Client: The target is a bacterial low molecular weight phosphotyrosine protein phosphatase: MNILFICSRNQWRSPTAEQIWRNHATWSVSSAGTSRNAKRRVTAEHIRWADIIFVMEQKHKSRLIADFTRLLDYKPIHVLEIPDEYQYMDPELILILKESVPDIVTLTI

The starting nanobody is: QLQLVESGGGLVQAGGSMRLSCAASRNIDDYTVGWHRQAPGKQRELVAKIQGDKTKYADSVKGRFTISRDNTKNTVYLQMNSLKVEDTAVYYCAALGVNGNRPYWGQGTQVTVSS

Predicted starting complex, target first:
């Protein structure tokens, strides 16, 4: 199961999600950003690789659709509604991600 | 906004049957609805899910459990036959809407299978 996490700069929120599940037994995880200046900018290859996409905010989903339209026609995209208020590995951010992501994956696949 | 209420749990002897109900506060015809369970000290796991006419089951319950829905009552059922002690858990109903970003959860119902 290939899971892609997206935020703007790929500095705090999406790298935290990647780190939480880096060693998951059945999940392969990656993270990227929608910003031109992101640490790792999202590419078509990330989109093709992903089975499920999680974005932190609606604006990230809108940007992915604008940039990758046809690659996303049959790809689940879930908006976690996690605001840009957390630094890398913030305990509250970790809790939010752990309480939501696994259940969405289970219901989606 | 959407409320889910599980019912039908209780004590049953191994080999017995039980039906759980998940009643929704409004129409859920377009939702994916899943039954999950969590035994003490274990992670919550998907047992069965239904989306439209499509169903999926965990391997451990295949052939013994049946998920179904009654859209006129906004209710999803889990028929559990040939129950085993290993089926003992709190059972939860979850619903995820089309393009939904977060599942709605019920509060759970206890199922205890005694030998």
């Amino acid at each position: 199961m290939n899971i892609l996490f997206i935020c703007s700069r790929n500095q705090w929120r999406s790298p935290t999600a990647e780190q939480i599940w880096r060693n998951h037994a059945t999940w392969s995880v990656s993270s990227a950003g929608t910003s031109r200046n992101a640490k790792r900018r999202v590419t078509a290859e990330h989109i093709r690789w992903a089975d499920i996409i999680f974005v932190m905010e609606q604006k990230h989903k809108s940007r992915l659709i604008a940039d990758f339209t046809r690659l996303l026609d049959y790809k689940p995209i879930h908006v976690l509604e996690i605001p840009d208020e957390y630094q890398y590995m913030d305990p509250e951010l970790i809790l939010i991600l752990k309480e939501s992501v696994p259940d969405i994956v289970t219901l989606t696949i | 906004q959407l409320q889910l209420v599980e019912s039908g749990g209780g004590l049953v002897q191994a080999g017995g049957s039980m039906r759980l109900s998940c009643a929704a506060s409004r129409n859920i015809d377009d939702y994916t609805v899943g039954w999950h369970r969590q035994a003490p000290g274990k992670q919550r796991e998907l047992v069965a899910k239904i989306q439209g006419d499509k169903t999926k089951y965990a391997d451990s319950v295949k052939g013994r459990f049946t998920i179904s829905r009654d859209n006129t009552k906004n209710t999803v059922y889990l028929q559990m036959n040939s129950l085993k002690v290993e089926d003992t858990a709190v059972y939860y109903c979850a619903a995820l809407g089309v393009n939904g970003n977060r599942p709605y959860w019920g509060q759970g119902t206890q199922v205890t299978v005694s030998s």

Consultant: Every structure and outcome here comes from computation, not measurement.

Client: Numbering each chain sequentially, the binder's Thr32 in CDR1 rests against target Leu107. Is Thr32 to Val predicted to hold the target more firmly?

Consultant: No, about as firmly, so the parent sequence, our best so far, stays. Valine keeps that contact, suggesting the threonine hydroxyl is dispensable.

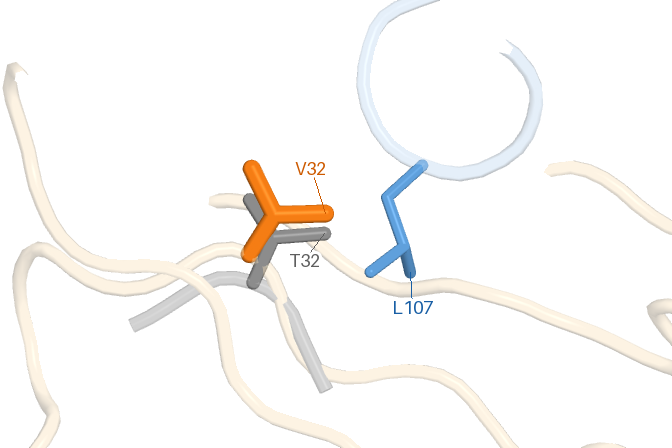
Thr32 to Val beside target Leu107, with the old side chain gray, the new orange and the target blue. In every panel, a dashed line is a polar contact in that particular model; some don't hold up in repeat predictions, and the text doesn't count them.

Client: In CDR3, Asn101 touches target Val79 and hydrogen-bonds to its backbone. Is predicted binding lower or higher after Asn101 to Leu?

Consultant: Lower. No reliable pose emerges, possibly because leucine's side chain cannot hydrogen-bond.

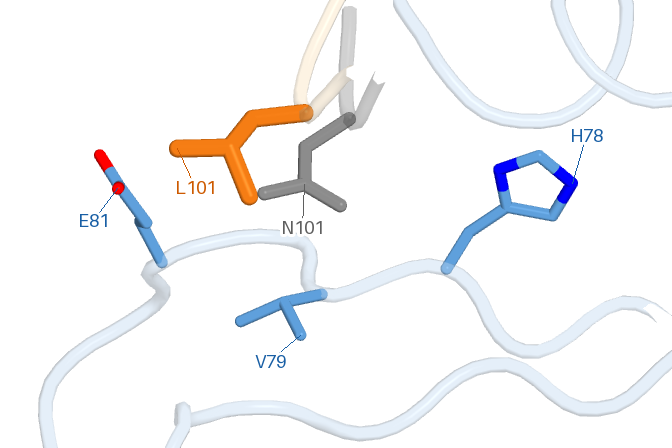
Asn101 to Leu near target His78, Val79 and Glu81.

Client: CDR3's Pro103 lies against target Ile104 and Leu107. Verdict on Pro103 to Val?

Consultant: Beneficial, as modelled, and it enters the parent sequence. Valine also reaches target Asp103. Binder Asn99 gains target Ile77, binder Asn101 trades target Val79 for Glu81, and binder His36 loses target Leu107. Removing proline's ring may let the loop resettle.

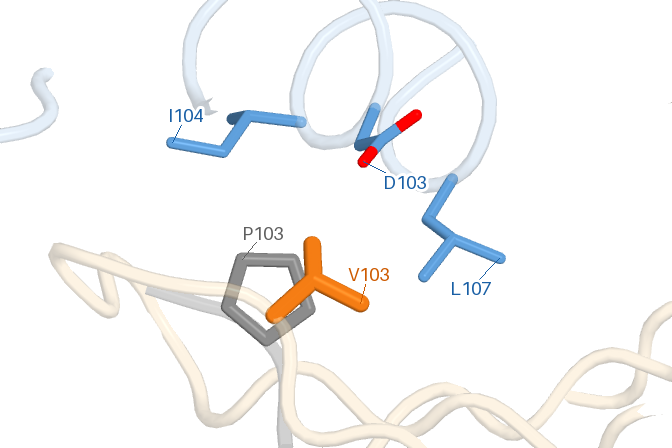
Pro103 to Val with target Asp103, Ile104 and Leu107.

Client: Given that valine's contacts with target Asp103, Ile104 and Leu107, should we consider Val103 to Tyr a downgrade?

Consultant: Yes, a large predicted downgrade. The candidate has no convincing placement; the aromatic ring is probably too bulky against this helix.

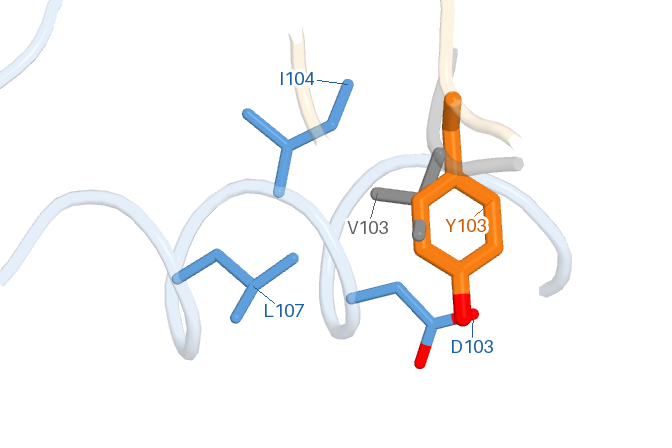
Val103 to Tyr, overlaid on the earlier pose, with target Asp103, Ile104 and Leu107.

Client: Binder Asn101 now hydrogen-bonds to target Glu81. Does Asn101 to Pro tighten the modelled grip?

Consultant: No, it is about as firm, so asparagine stays. Proline nestles against target Leu80 and Glu81, binder Leu96 gains target His78, and binder Asn99 swaps target Ile77 for Lys61. Gains and losses may cancel.

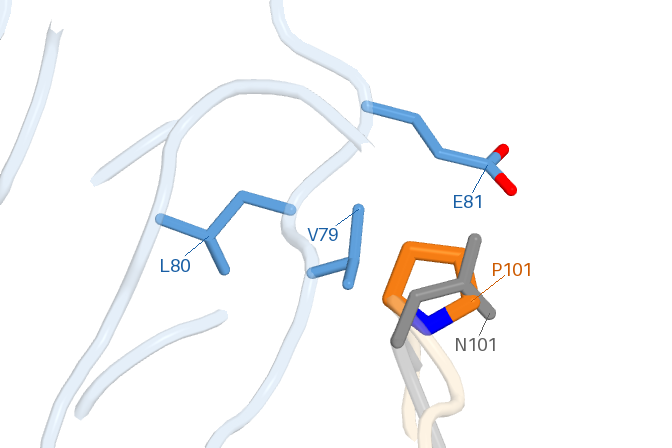
Asn101 to Pro with target Val79, Leu80 and Glu81.

Client: CDR3's Ala94 grazes target Leu107, while Asn101 bonds to target Glu81. Is computed binding lower or higher with Ala94 to Ile plus Asn101 to Ile?

Consultant: Much lower, without a dependable pose. Either branched side chain might crowd the loop, but their effects cannot be separated.

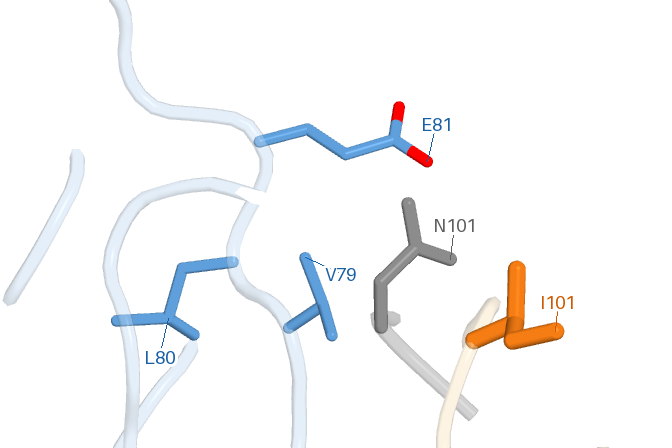
Asn101 to Ile, overlaid on the earlier pose, with target Val79, Leu80 and Glu81.

Client: Your verdict on Asn101 to Tyr, replacing that same partner of target Glu81?

Consultant: Detrimental in the prediction. Tyrosine leans on Glu81 without the hydrogen bond, though binder His36 regains target Leu107. Proline also lacks that bond, so loop shape may matter more.

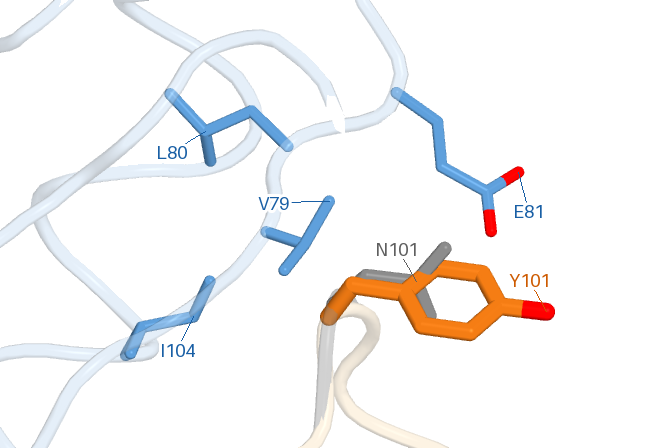
Asn101 to Tyr with target Val79, Leu80, Glu81 and Ile104.

Client: CDR3's Leu96 contacts target Ile104 and Leu107, and Asn101 still bonds to target Glu81. Is Leu96 to Met with Asn101 to Asp a downgrade?

Consultant: Yes, a steep one is predicted, with no trustworthy pose. Aspartate could repel Glu81, or flexible methionine could fit less snugly.

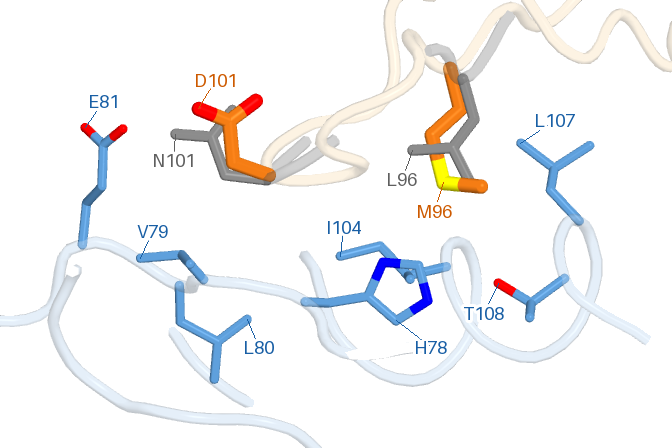
Leu96 to Met and Asn101 to Asp with target His78, Glu81, Ile104 and Leu107.

Client: CDR3's Asn99 touches target Ile77 and hydrogen-bonds to its backbone. I'm curious whether Asn99 to Gly binds more firmly.

Consultant: Yes, more firmly by prediction, and it joins the parent sequence. Glycine only brushes target Ile77, His78 and Val79, while binder Leu96 gains His78. Glycine's flexibility may ease the loop against this strand.

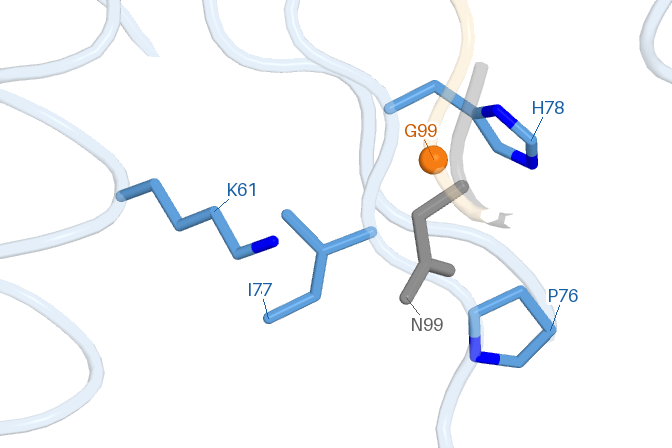
Asn99 to Gly with target Lys61, Pro76, Ile77 and His78.

Client: Nearby in CDR3, Gly97 skims target His78. Is expected binding lower or higher after Gly97 to Asn?

Consultant: Lower. The binder sits differently, and asparagine finds no lasting contact. The loop may need a backbone shape that glycine allows.

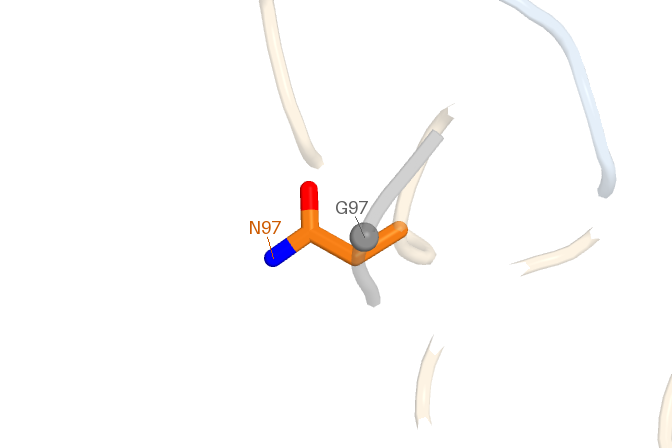
Gly97 to Asn, with the old binder overlaid on the new pose.

Client: Binder Leu96 now meets target His78, Ile104 and Leu107. Verdict on Leu96 to Pro?

Consultant: Strongly detrimental, as computed, with no settled pose. Proline likely sacrifices leucine's hydrophobic reach and constrains the backbone.

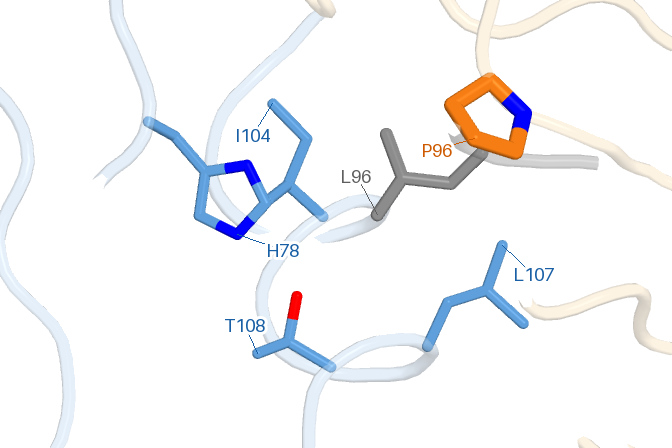
Leu96 to Pro, overlaid on the earlier pose, with target His78, Ile104 and Leu107.

Client: Binder Thr32 touches target Leu107; binder Asn101 touches target Leu80 and bonds to Glu81. Is Thr32 to Ile with Asn101 to Pro a downgrade?

Consultant: No, a predicted upgrade, and both enter the parent sequence. Isoleucine contacts Leu107, and proline contacts Leu80 and Glu81. The binder's His36 returns to Leu107, and its Arg102 forms a salt bridge with Glu81. Added hydrophobic surface and a stiffer loop may cooperate. Proline alone is neutral in an earlier parent sequence, but neither replacement is isolated in this one.

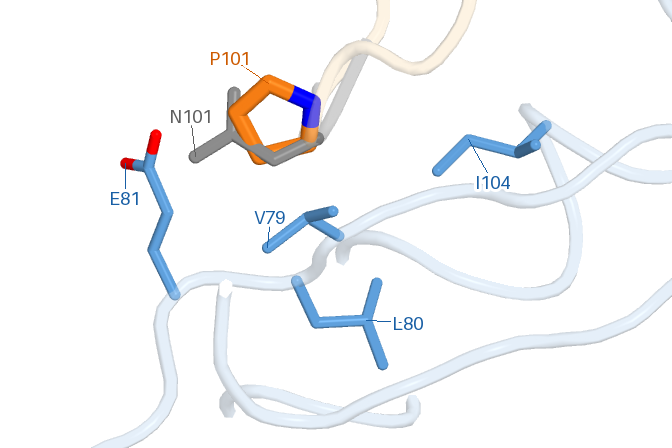
Asn101 to Pro with target Val79, Leu80, Glu81 and Ile104.

Client: CDR2's Lys56 has no consistent target contact. Does Lys56 to Glu leave the target more firmly bound?

Consultant: No, about as firmly in the model, so lysine stays. Glutamate scarcely reaches target Ile109, suggesting a peripheral position.

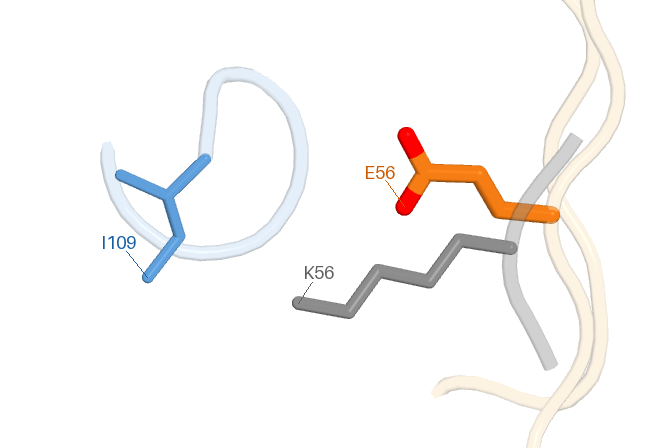
Lys56 to Glu near target Ile109.

Client: CDR1's Gly34 lightly touches target Leu107. Is predicted binding lower or higher after Gly34 to Ala?

Consultant: Essentially the same, so glycine stays. The added methyl meets Leu107 while binder His36 loses it, perhaps an even exchange.

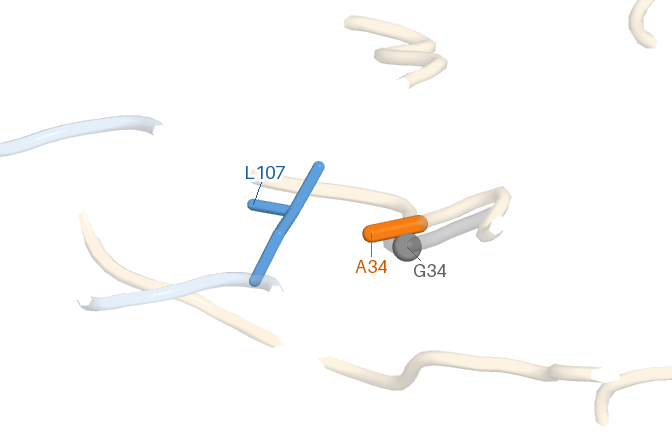
Gly34 to Ala beside target Leu107.

Client: Binder Gly99 now shares a backbone-to-backbone hydrogen bond with target Val79. Verdict on Gly99 to Leu?

Consultant: Highly detrimental, by prediction. That bond disappears, and leucine merely grazes target Lys61, Ile77 and Val79. Its bulk probably keeps the backbones apart.

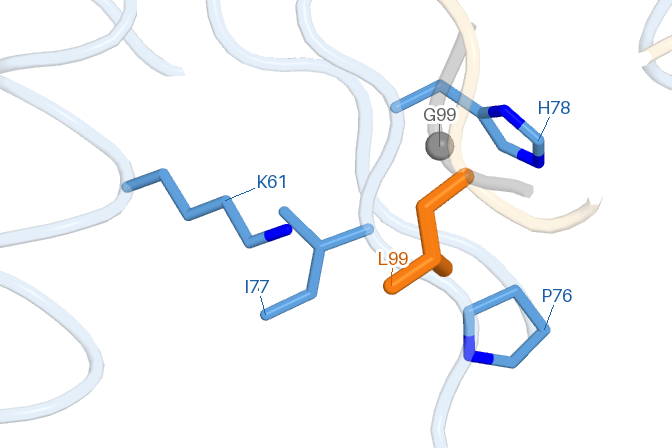
Gly99 to Leu with target Lys61, Pro76, Ile77 and His78.

Client: Binder Leu96 contacts target His78, Ile104 and Leu107, and CDR3's Arg102 pairs with target Glu81. Should Leu96 to Tyr with Arg102 to Ser count as a downgrade?

Consultant: Yes, a large computed downgrade, leaving the pose uncertain. Tyrosine may crowd the site and serine cannot form the salt bridge; either could be responsible.

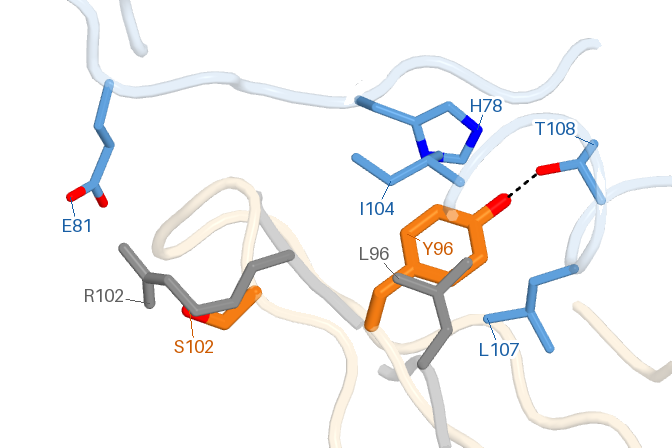
Leu96 to Tyr and Arg102 to Ser with target His78, Glu81, Ile104 and Leu107.

Client: Binder Ile32 meets target Leu107, and binder Pro101 meets target Leu80 and Glu81. Does Ile32 to Leu with Pro101 to Ser bind more firmly?

Consultant: No, far less firmly, as predicted. Leucine adds target Thr108, but serine keeps only Leu80. The salt bridge goes, as does the packing of binder Leu46 and Lys49 against target Thr106 and Leu107, respectively. A looser loop or altered branching could shift the interface.

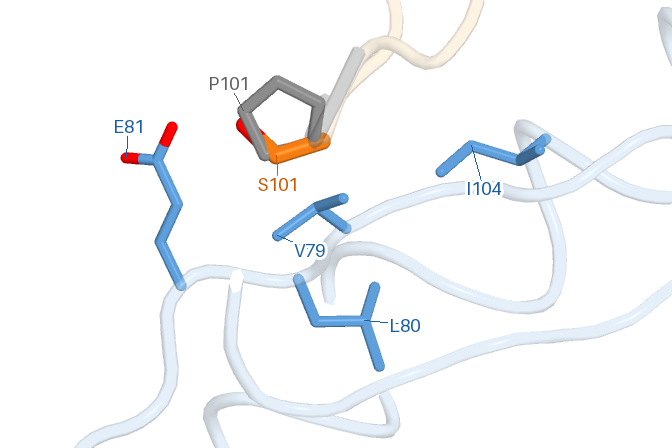
Pro101 to Ser with target Val79, Leu80, Glu81 and Ile104.

Client: Which candidate is best overall?

Consultant: The one combining Thr32 to Ile, Asn99 to Gly, Asn101 to Pro and Pro103 to Val. Its interface is confidently modelled, and its predicted binding is far better than the starting nanobody's.

Its sequence is: QLQLVESGGGLVQAGGSMRLSCAASRNIDDYIVGWHRQAPGKQRELVAKIQGDKTKYADSVKGRFTISRDNTKNTVYLQMNSLKVEDTAVYYCAALGVGGPRVYWGQGTQVTVSS

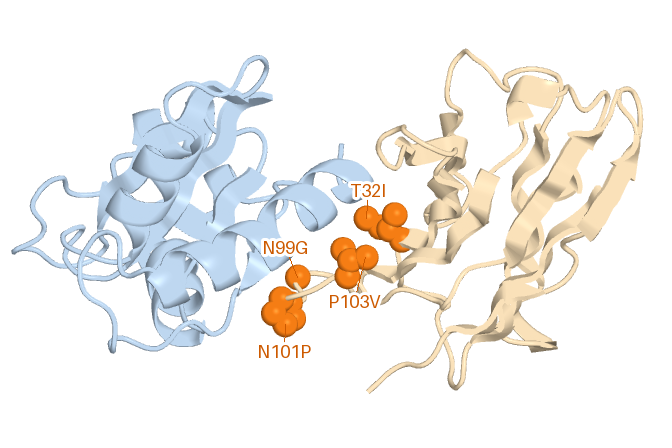
The final complex, with the target pale blue, the binder pale orange and side chains differing from the start as orange spheres.

Client: What does this target want from a binder?

Consultant: The predictions favor moderately sized hydrophobic side chains against the target helix bearing Ile104 and Leu107, supplied by binder Ile32, Leu96 and Val103. Around them, binder His36 and Lys49 meet target Leu107, binder Leu46 meets target Thr106, and binder Trp105 hydrogen-bonds to target Asp103.

Along the target's strand and adjoining loop, they favor close backbone contact: binder Gly99 and Gly100 hydrogen-bond to target Val79 and His78, respectively. Compact Pro101 on the binder then covers target Leu80 and Glu81, and its neighbor Arg102 supplies a complementary positive charge.

On the binder, they disfavor leucine at 99, asparagine at 97, proline at 96, tyrosine at 103, and leucine or tyrosine at 101. They favor keeping CDR3's glycines and avoiding extra bulk in that loop.